Interviewer: What is the target, and where does the binder meet it?

Designer: It is an Arm DNA-binding domain-containing protein from Alistipes, possibly just one domain of it. Our binder, a nanobody, meets a strand near the target's N-terminus, a neighbouring helix and a loop. Every structure and outcome we discuss is a computational estimate, and none has been measured.

Interviewer: The target sequence is: MKRTTFSLLFYIRRNKLNKSGEAPVFMRITINGERADASVKRSIVPRLWNTTKGKAVENSKIGKDLNLYLDAISANLLRLQRDMELDGVVVSAHAILDRYLCKNHPERHTIIIQGA

The starting nanobody is: QVQLVESGGGLVQPGGSLRLSCAASGFTISDNLMGWYRQAPGKQRELVARFFRNTPPSYADSVKGRFTISGDNAKNTVYLQMNSLKPEDTAVYYCNAVLIRRGATLHITTYWGQGTQVTVSS

How do they fit together?

Designer: Numbering runs sequentially along each chain, with no antibody scheme. The binder's CDR3 loop lies alongside the target's strand, with binder Leu106, Ile108, Thr110 and framework Trp112 making backbone hydrogen bonds to target Leu8, Phe6, Thr4 and Lys2, respectively. Binder Tyr37 and Gln44 rest against Leu86 and Asp87 on the target's helix.

Interviewer: Take that design as the baseline. Is the binder swap T110S harmful or helpful?

Designer: Very harmful, by prediction. Binder Thr110 pairs its backbone with target Thr4, but the serine mutant has no reliable pose. Serine lacks threonine's methyl branch, which favors an extended backbone, so the strand may become less stable.

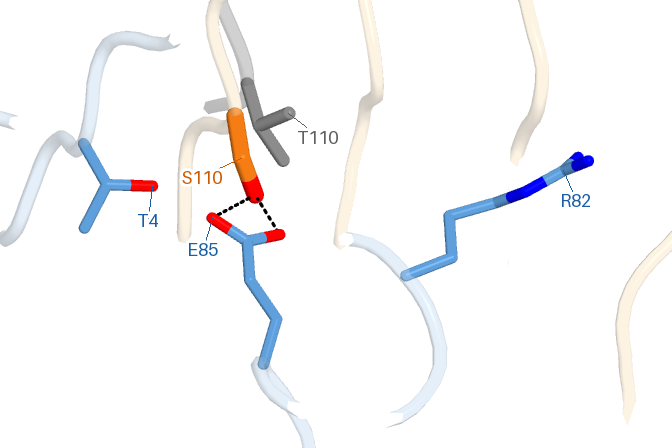
T110S near target Thr4, Arg82 and Glu85, with the old side chain gray, the new one orange and target residues blue. Throughout, dashed lines are the polar contacts of just the one model drawn; the text counts only contacts that most of the models share.

Interviewer: Would a mutant with both H107Y and T110S outcompete the baseline?

Designer: No, it is predicted to lose badly. Binder His107 normally hydrogen bonds to target Ser7, and Thr110 to Thr4, but this mutant cannot be placed with confidence. T110S alone already does that, so we learn little about tyrosine.

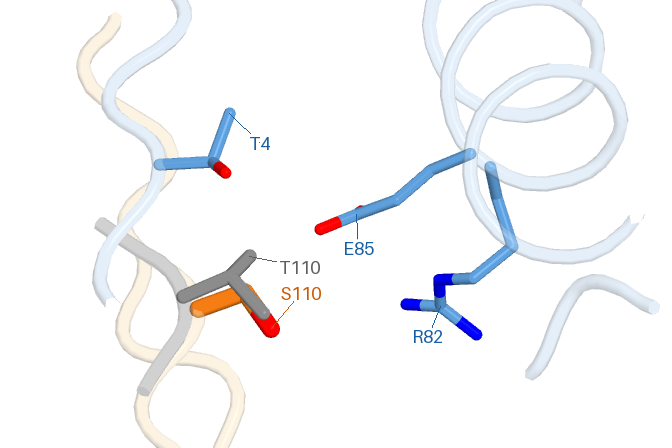
The T110S swap of this pair, with target Thr4, Arg82 and Glu85.

Interviewer: My colleague thinks I108Q binds more poorly than the baseline. Is that true?

Designer: The prediction agrees, by a wide margin. Binder Ile108 nestles against target Phe6 and Leu78, and with glutamine no dependable complex emerges. A polar amide probably suits that oily patch poorly.

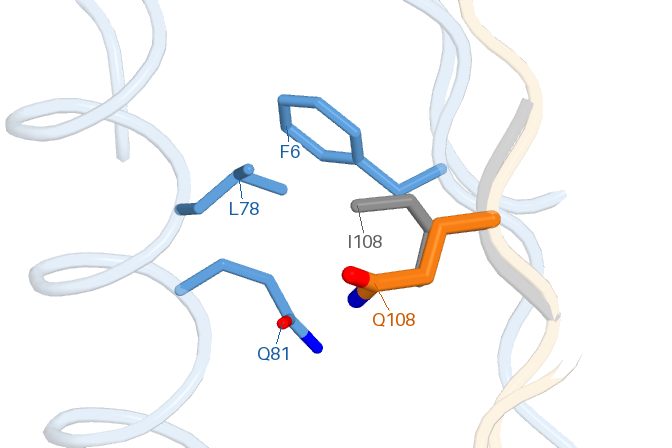
I108Q beside target Phe6, Leu78 and Gln81.

Interviewer: Tell me whether T105I together with I108V affects binding.

Designer: It seems to: predicted binding improves, and this becomes the baseline. Binder Thr105 only grazes target Ser7, Leu8 and Leu9, whereas isoleucine packs against Leu9. Binder Val108 keeps the backbone bond to target Phe6 and the packing on Phe6 and Leu78. Both new side chains are nonpolar and meet nonpolar partners, but I cannot divide the credit.

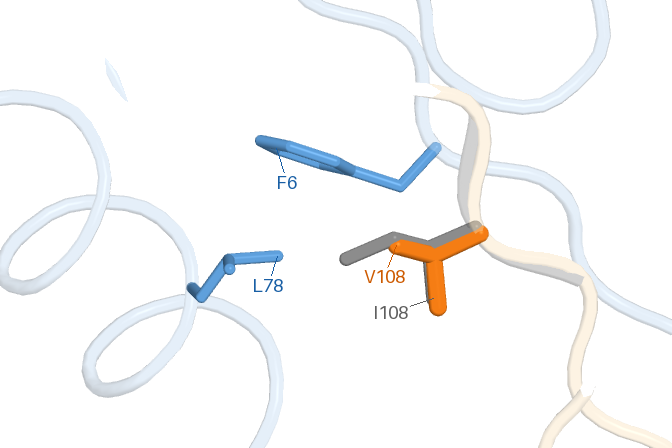
The I108V swap of this pair, with target Phe6 and Leu78.

Interviewer: So if I introduce V108T, does binding go down?

Designer: Yes, it is expected to drop sharply. Binder Thr108 retains the backbone bond but stops packing on target Phe6 and Leu78. Hydrogen bonds from binder Asn96 to target Arg82 and binder Trp112 to target Glu85 also disappear. Threonine is shaped much like valine, so its polar hydroxyl is the likely problem.

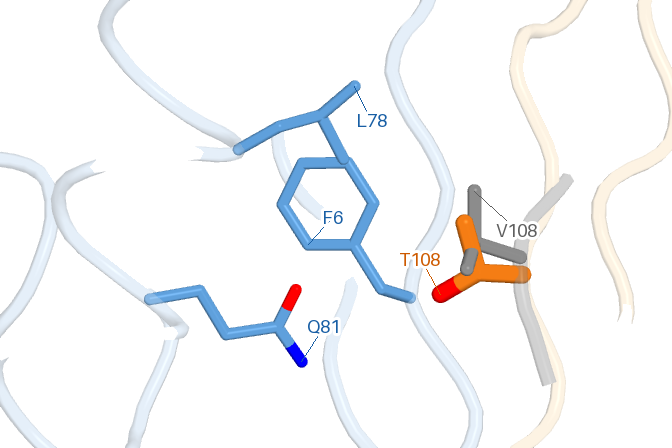
V108T beside target Phe6, Leu78 and Gln81.

Interviewer: On the baseline with Ile105 and Val108, does T110S harm or help?

Designer: It harms predicted binding. This time there is a pose, and binder Ser110 keeps the backbone bond to target Thr4. The contacts therefore don't explain the loss, though a floppier strand remains plausible.

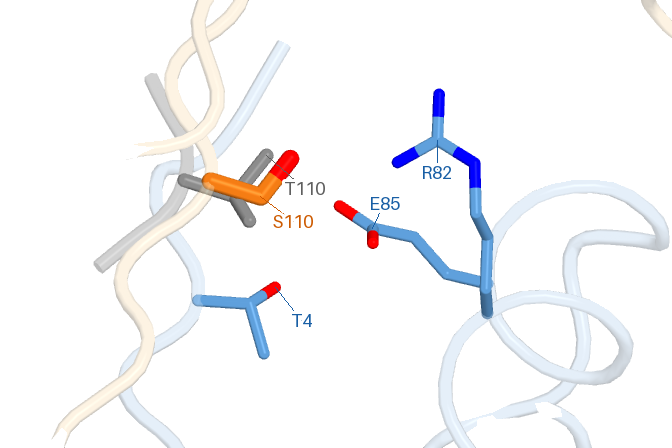
T110S with target Thr4, Arg82 and Glu85.

Interviewer: Would L106G plus V108S outcompete the baseline?

Designer: No, it is predicted to fall far behind, with no credible pose. In the baseline, binder Leu106 packs on target Leu8 and Leu78, and Val108 on Phe6 and Leu78. The swaps strip away that hydrophobic surface, and glycine may loosen the strand too. Either could be responsible.

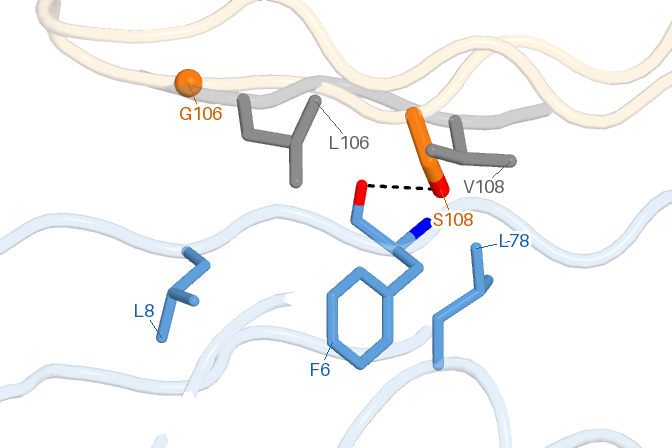
L106G and V108S with target Phe6, Leu8 and Leu78.

Interviewer: Is my colleague right that I105L with Y111W binds more poorly?

Designer: No, computed binding is comparable, and the baseline stays. Binder Leu105 still touches target Leu9, while Trp111 reaches target Met1 as well as Arg3. Binder His107 gains contact with target Thr5, but binder Asn96 loses its bond to target Arg82, and binder Ala104 leaves target Lys53. The gains and losses may cancel.

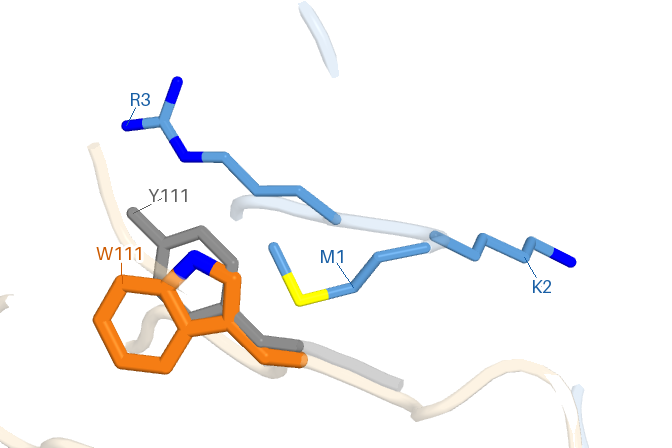
The Y111W swap of this pair, with target Met1, Lys2 and Arg3.

Interviewer: Does V98A affect how the binder binds?

Designer: It seems to: modelled binding weakens greatly, and the pose becomes uncertain. Binder Val98, early in CDR3, only brushes target Arg82, so direct contact hardly accounts for this. Perhaps valine supports the loop's shape.

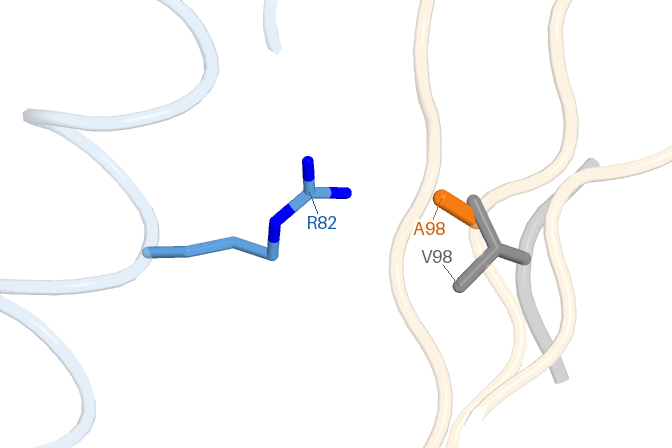
V98A near target Arg82.

Interviewer: If I introduce T110L, does binding go down?

Designer: Yes, steeply in the prediction. Binder Thr110's pairing with target Thr4 gives way to a complex that cannot be modelled confidently. Leucine is larger, has no hydroxyl and branches farther from the backbone, so extra hydrophobic bulk seems no substitute for threonine's shape.

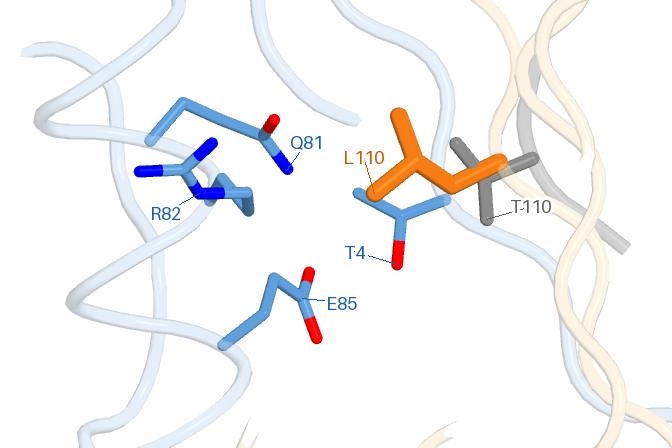
T110L among target Thr4, Gln81, Arg82 and Glu85.

Interviewer: Is V108I combined with T110N harmful or helpful?

Designer: Strongly harmful, as computed. No trustworthy pose remains to show whether the backbone bonds to target Phe6 and Thr4 survive. Isoleucine fits at binder position 108 in the starting design, so I suspect the asparagine, but this pair doesn't isolate it.

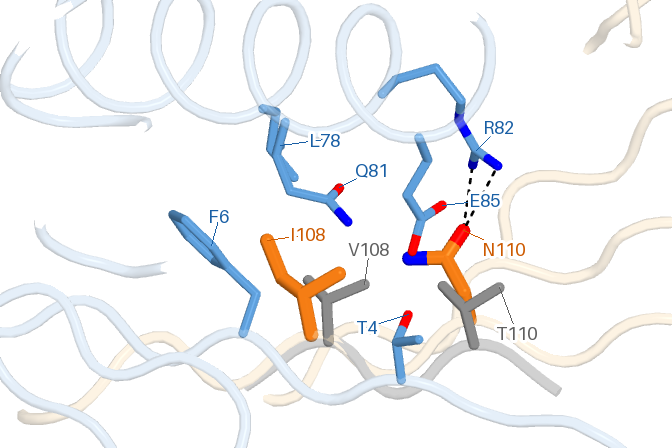
V108I and T110N with target Thr4, Phe6, Leu78, Gln81, Arg82 and Glu85.

Interviewer: Would I105A outcompete the baseline?

Designer: Yes, it is predicted to, and we carry it forward. Binder Ala105 still packs on target Leu9, so that contact needs little bulk. Next door, binder Ala104 trades its contact with target Lys53 for a backbone hydrogen bond to target Thr52. The smaller side chain may let the loop settle differently.

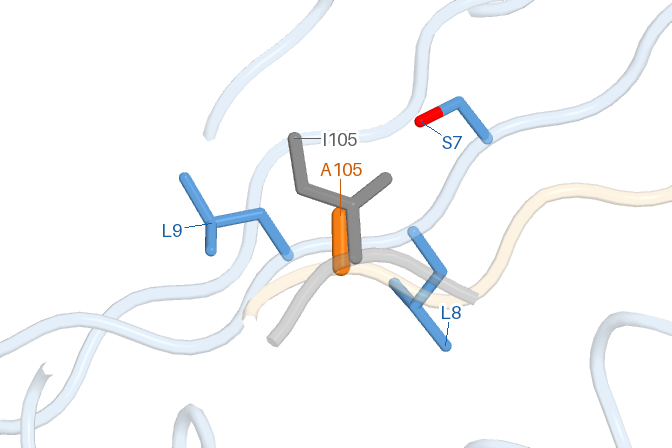
I105A beside target Ser7, Leu8 and Leu9.

Interviewer: My colleague expects A105D to bind more poorly. What is your opinion?

Designer: The prediction backs your colleague: it is far weaker. Binder Asp105 still touches target Leu9, so no lost contact explains it. I infer that holding a charged carboxylate against leucine, partly away from water, is costly.

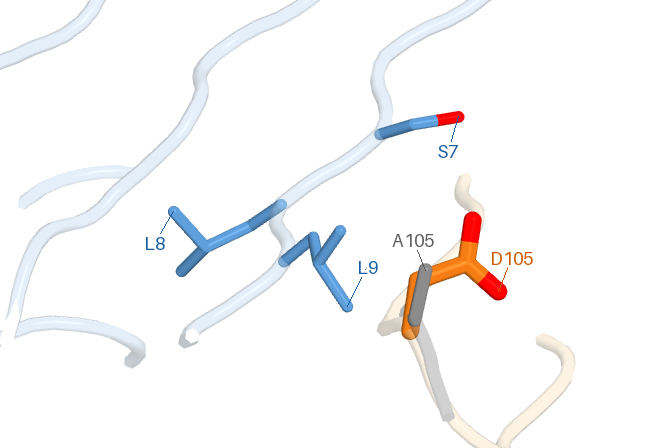
A105D beside target Ser7, Leu8 and Leu9.

Interviewer: Tell me whether T110S affects binding now that the baseline has Ala105.

Designer: It appears to: predicted binding weakens. The backbone bond to target Thr4 persists, but binder Trp112 stops packing on target Lys2. That would fit serine holding this end of the strand less firmly.

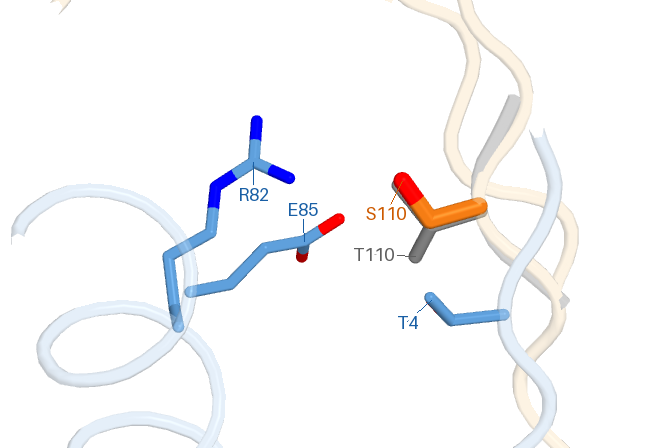
T110S alongside target Thr4, Arg82 and Glu85.

Interviewer: And if I introduce V108W, does binding drop?

Designer: Yes, a large drop is predicted, with no convincing pose. Binder Val108 fits against target Phe6 and Leu78, where tryptophan's double ring is probably too big. Being hydrophobic is apparently not enough.

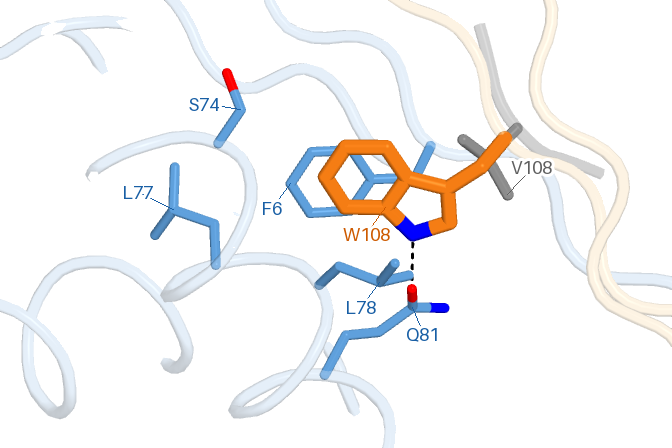
V108W among target Phe6, Ser74, Leu77, Leu78 and Gln81.

Interviewer: Does Y111H harm or help the complex?

Designer: It does considerable harm in the model. Binder Tyr111 covers target Met1 and Arg3, while histidine reaches only Arg3. Binder Leu4 also loses target Met1, and binder Trp112 loses both its backbone bond and its packing with target Lys2. A larger aromatic ring may keep the target's N-terminus in place.

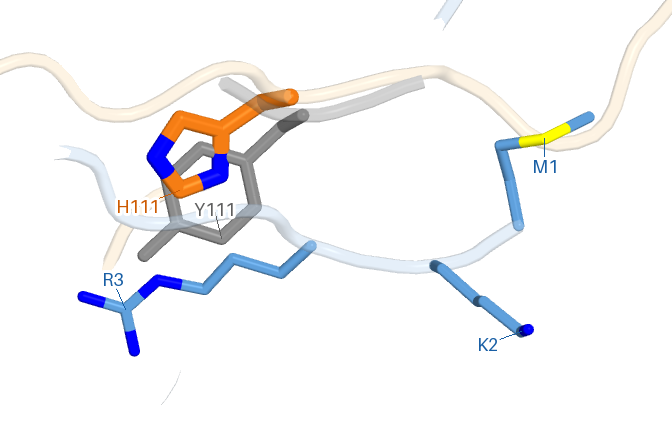
Y111H with target Met1, Lys2 and Arg3.

Interviewer: Would V108D beat the baseline?

Designer: No, it is expected to lose heavily, and its placement is unreliable. Aspartate would put a charge where binder Val108 meets target Phe6 and Leu78, and neither can compensate for the water it would shed.

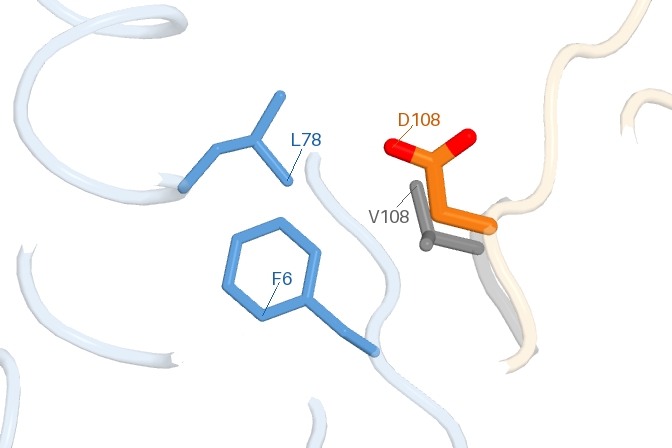
V108D laid onto the earlier design's pose, with target Phe6 and Leu78.

Interviewer: Is it true, as my colleague thinks, that T109D with T110S binds more poorly?

Designer: Yes, according to the prediction. Binder Asp109 turns threonine's packing on target Arg3 into a salt bridge, and Ser110 adds a hydrogen bond to target Arg82 while staying paired with Thr4. Binder Tyr111 also bonds to Arg3. However, binder His107 now only touches target Ser7 without bonding, and binder Trp112 stops packing on target Lys2. T110S alone is also unfavorable, so the new polar contacts seem not to rescue it; aspartate by itself is untested.

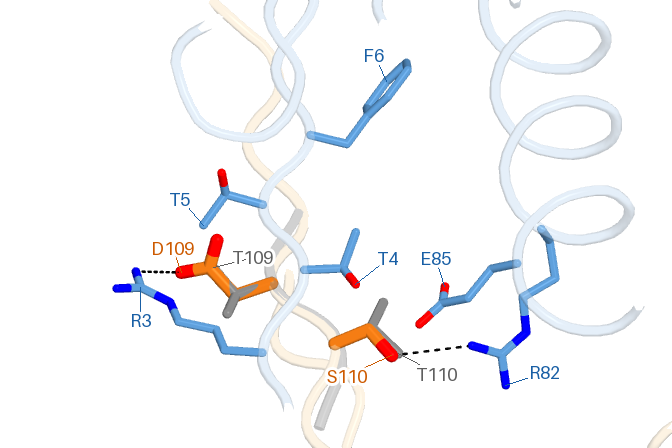
T109D and T110S with target Arg3, Thr4, Thr5, Phe6, Arg82 and Glu85.

Interviewer: Tell me whether G103T affects binding.

Designer: It seems to: computed binding improves, making this the baseline. Glycine and threonine alike only skim target Thr52 and Lys53, and binder Leu4 loses its contact with target Met1, so the contacts don't explain the gain. Replacing a flexible glycine may steady CDR3.

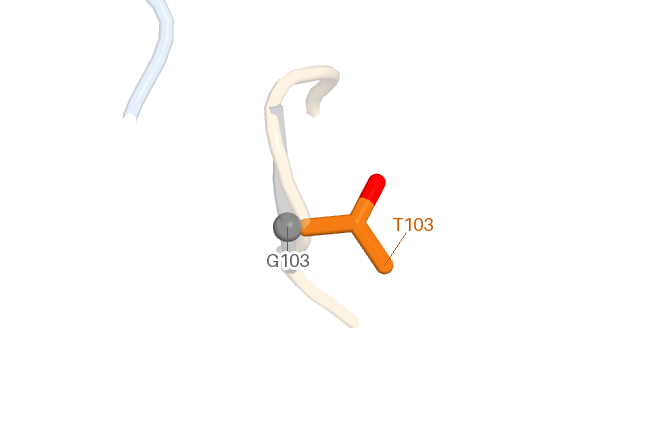
G103T, with no target residue close enough to be drawn.

Interviewer: Which design comes out best overall?

Designer: That one, which differs from the start by G103T, T105A and I108V. It has a confidently modelled interface and is predicted to bind far better than the starting nanobody.

Its sequence is: QVQLVESGGGLVQPGGSLRLSCAASGFTISDNLMGWYRQAPGKQRELVARFFRNTPPSYADSVKGRFTISGDNAKNTVYLQMNSLKPEDTAVYYCNAVLIRRTAALHVTTYWGQGTQVTVSS

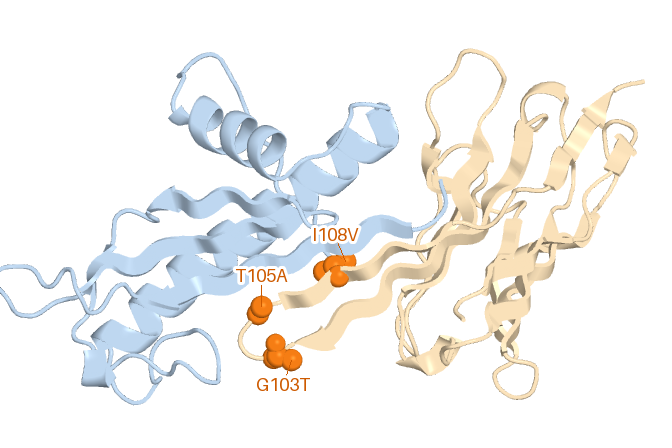
The whole final complex, with the target pale blue, the binder pale orange and the side chains that differ from the start as orange spheres.

Interviewer: So what does this target want from a binder?

Designer: The predictions favor a strand paired with its own, through binder Leu106, Val108, Thr110 and Trp112, with His107 bonding to target Ser7. Binder position 108 needs a compact, branched, nonpolar side chain against target Phe6 and Leu78, and Leu106 packs on Leu78 too. Position 110 favors threonine over every replacement tried. Position 111 suits a large aromatic beside target Arg3, while binder Tyr37, Arg45 and Trp112 cover target Leu86.

Toward the loop's tip, the predictions prefer alanine at binder position 105, against target Leu9, and threonine over glycine at 103. They also favor keeping binder Val98, despite its slight contact. They argue against polarity, charge or great bulk at 108, aspartate at 105 and histidine at 111, and against assuming that a new salt bridge makes up for losing Thr110.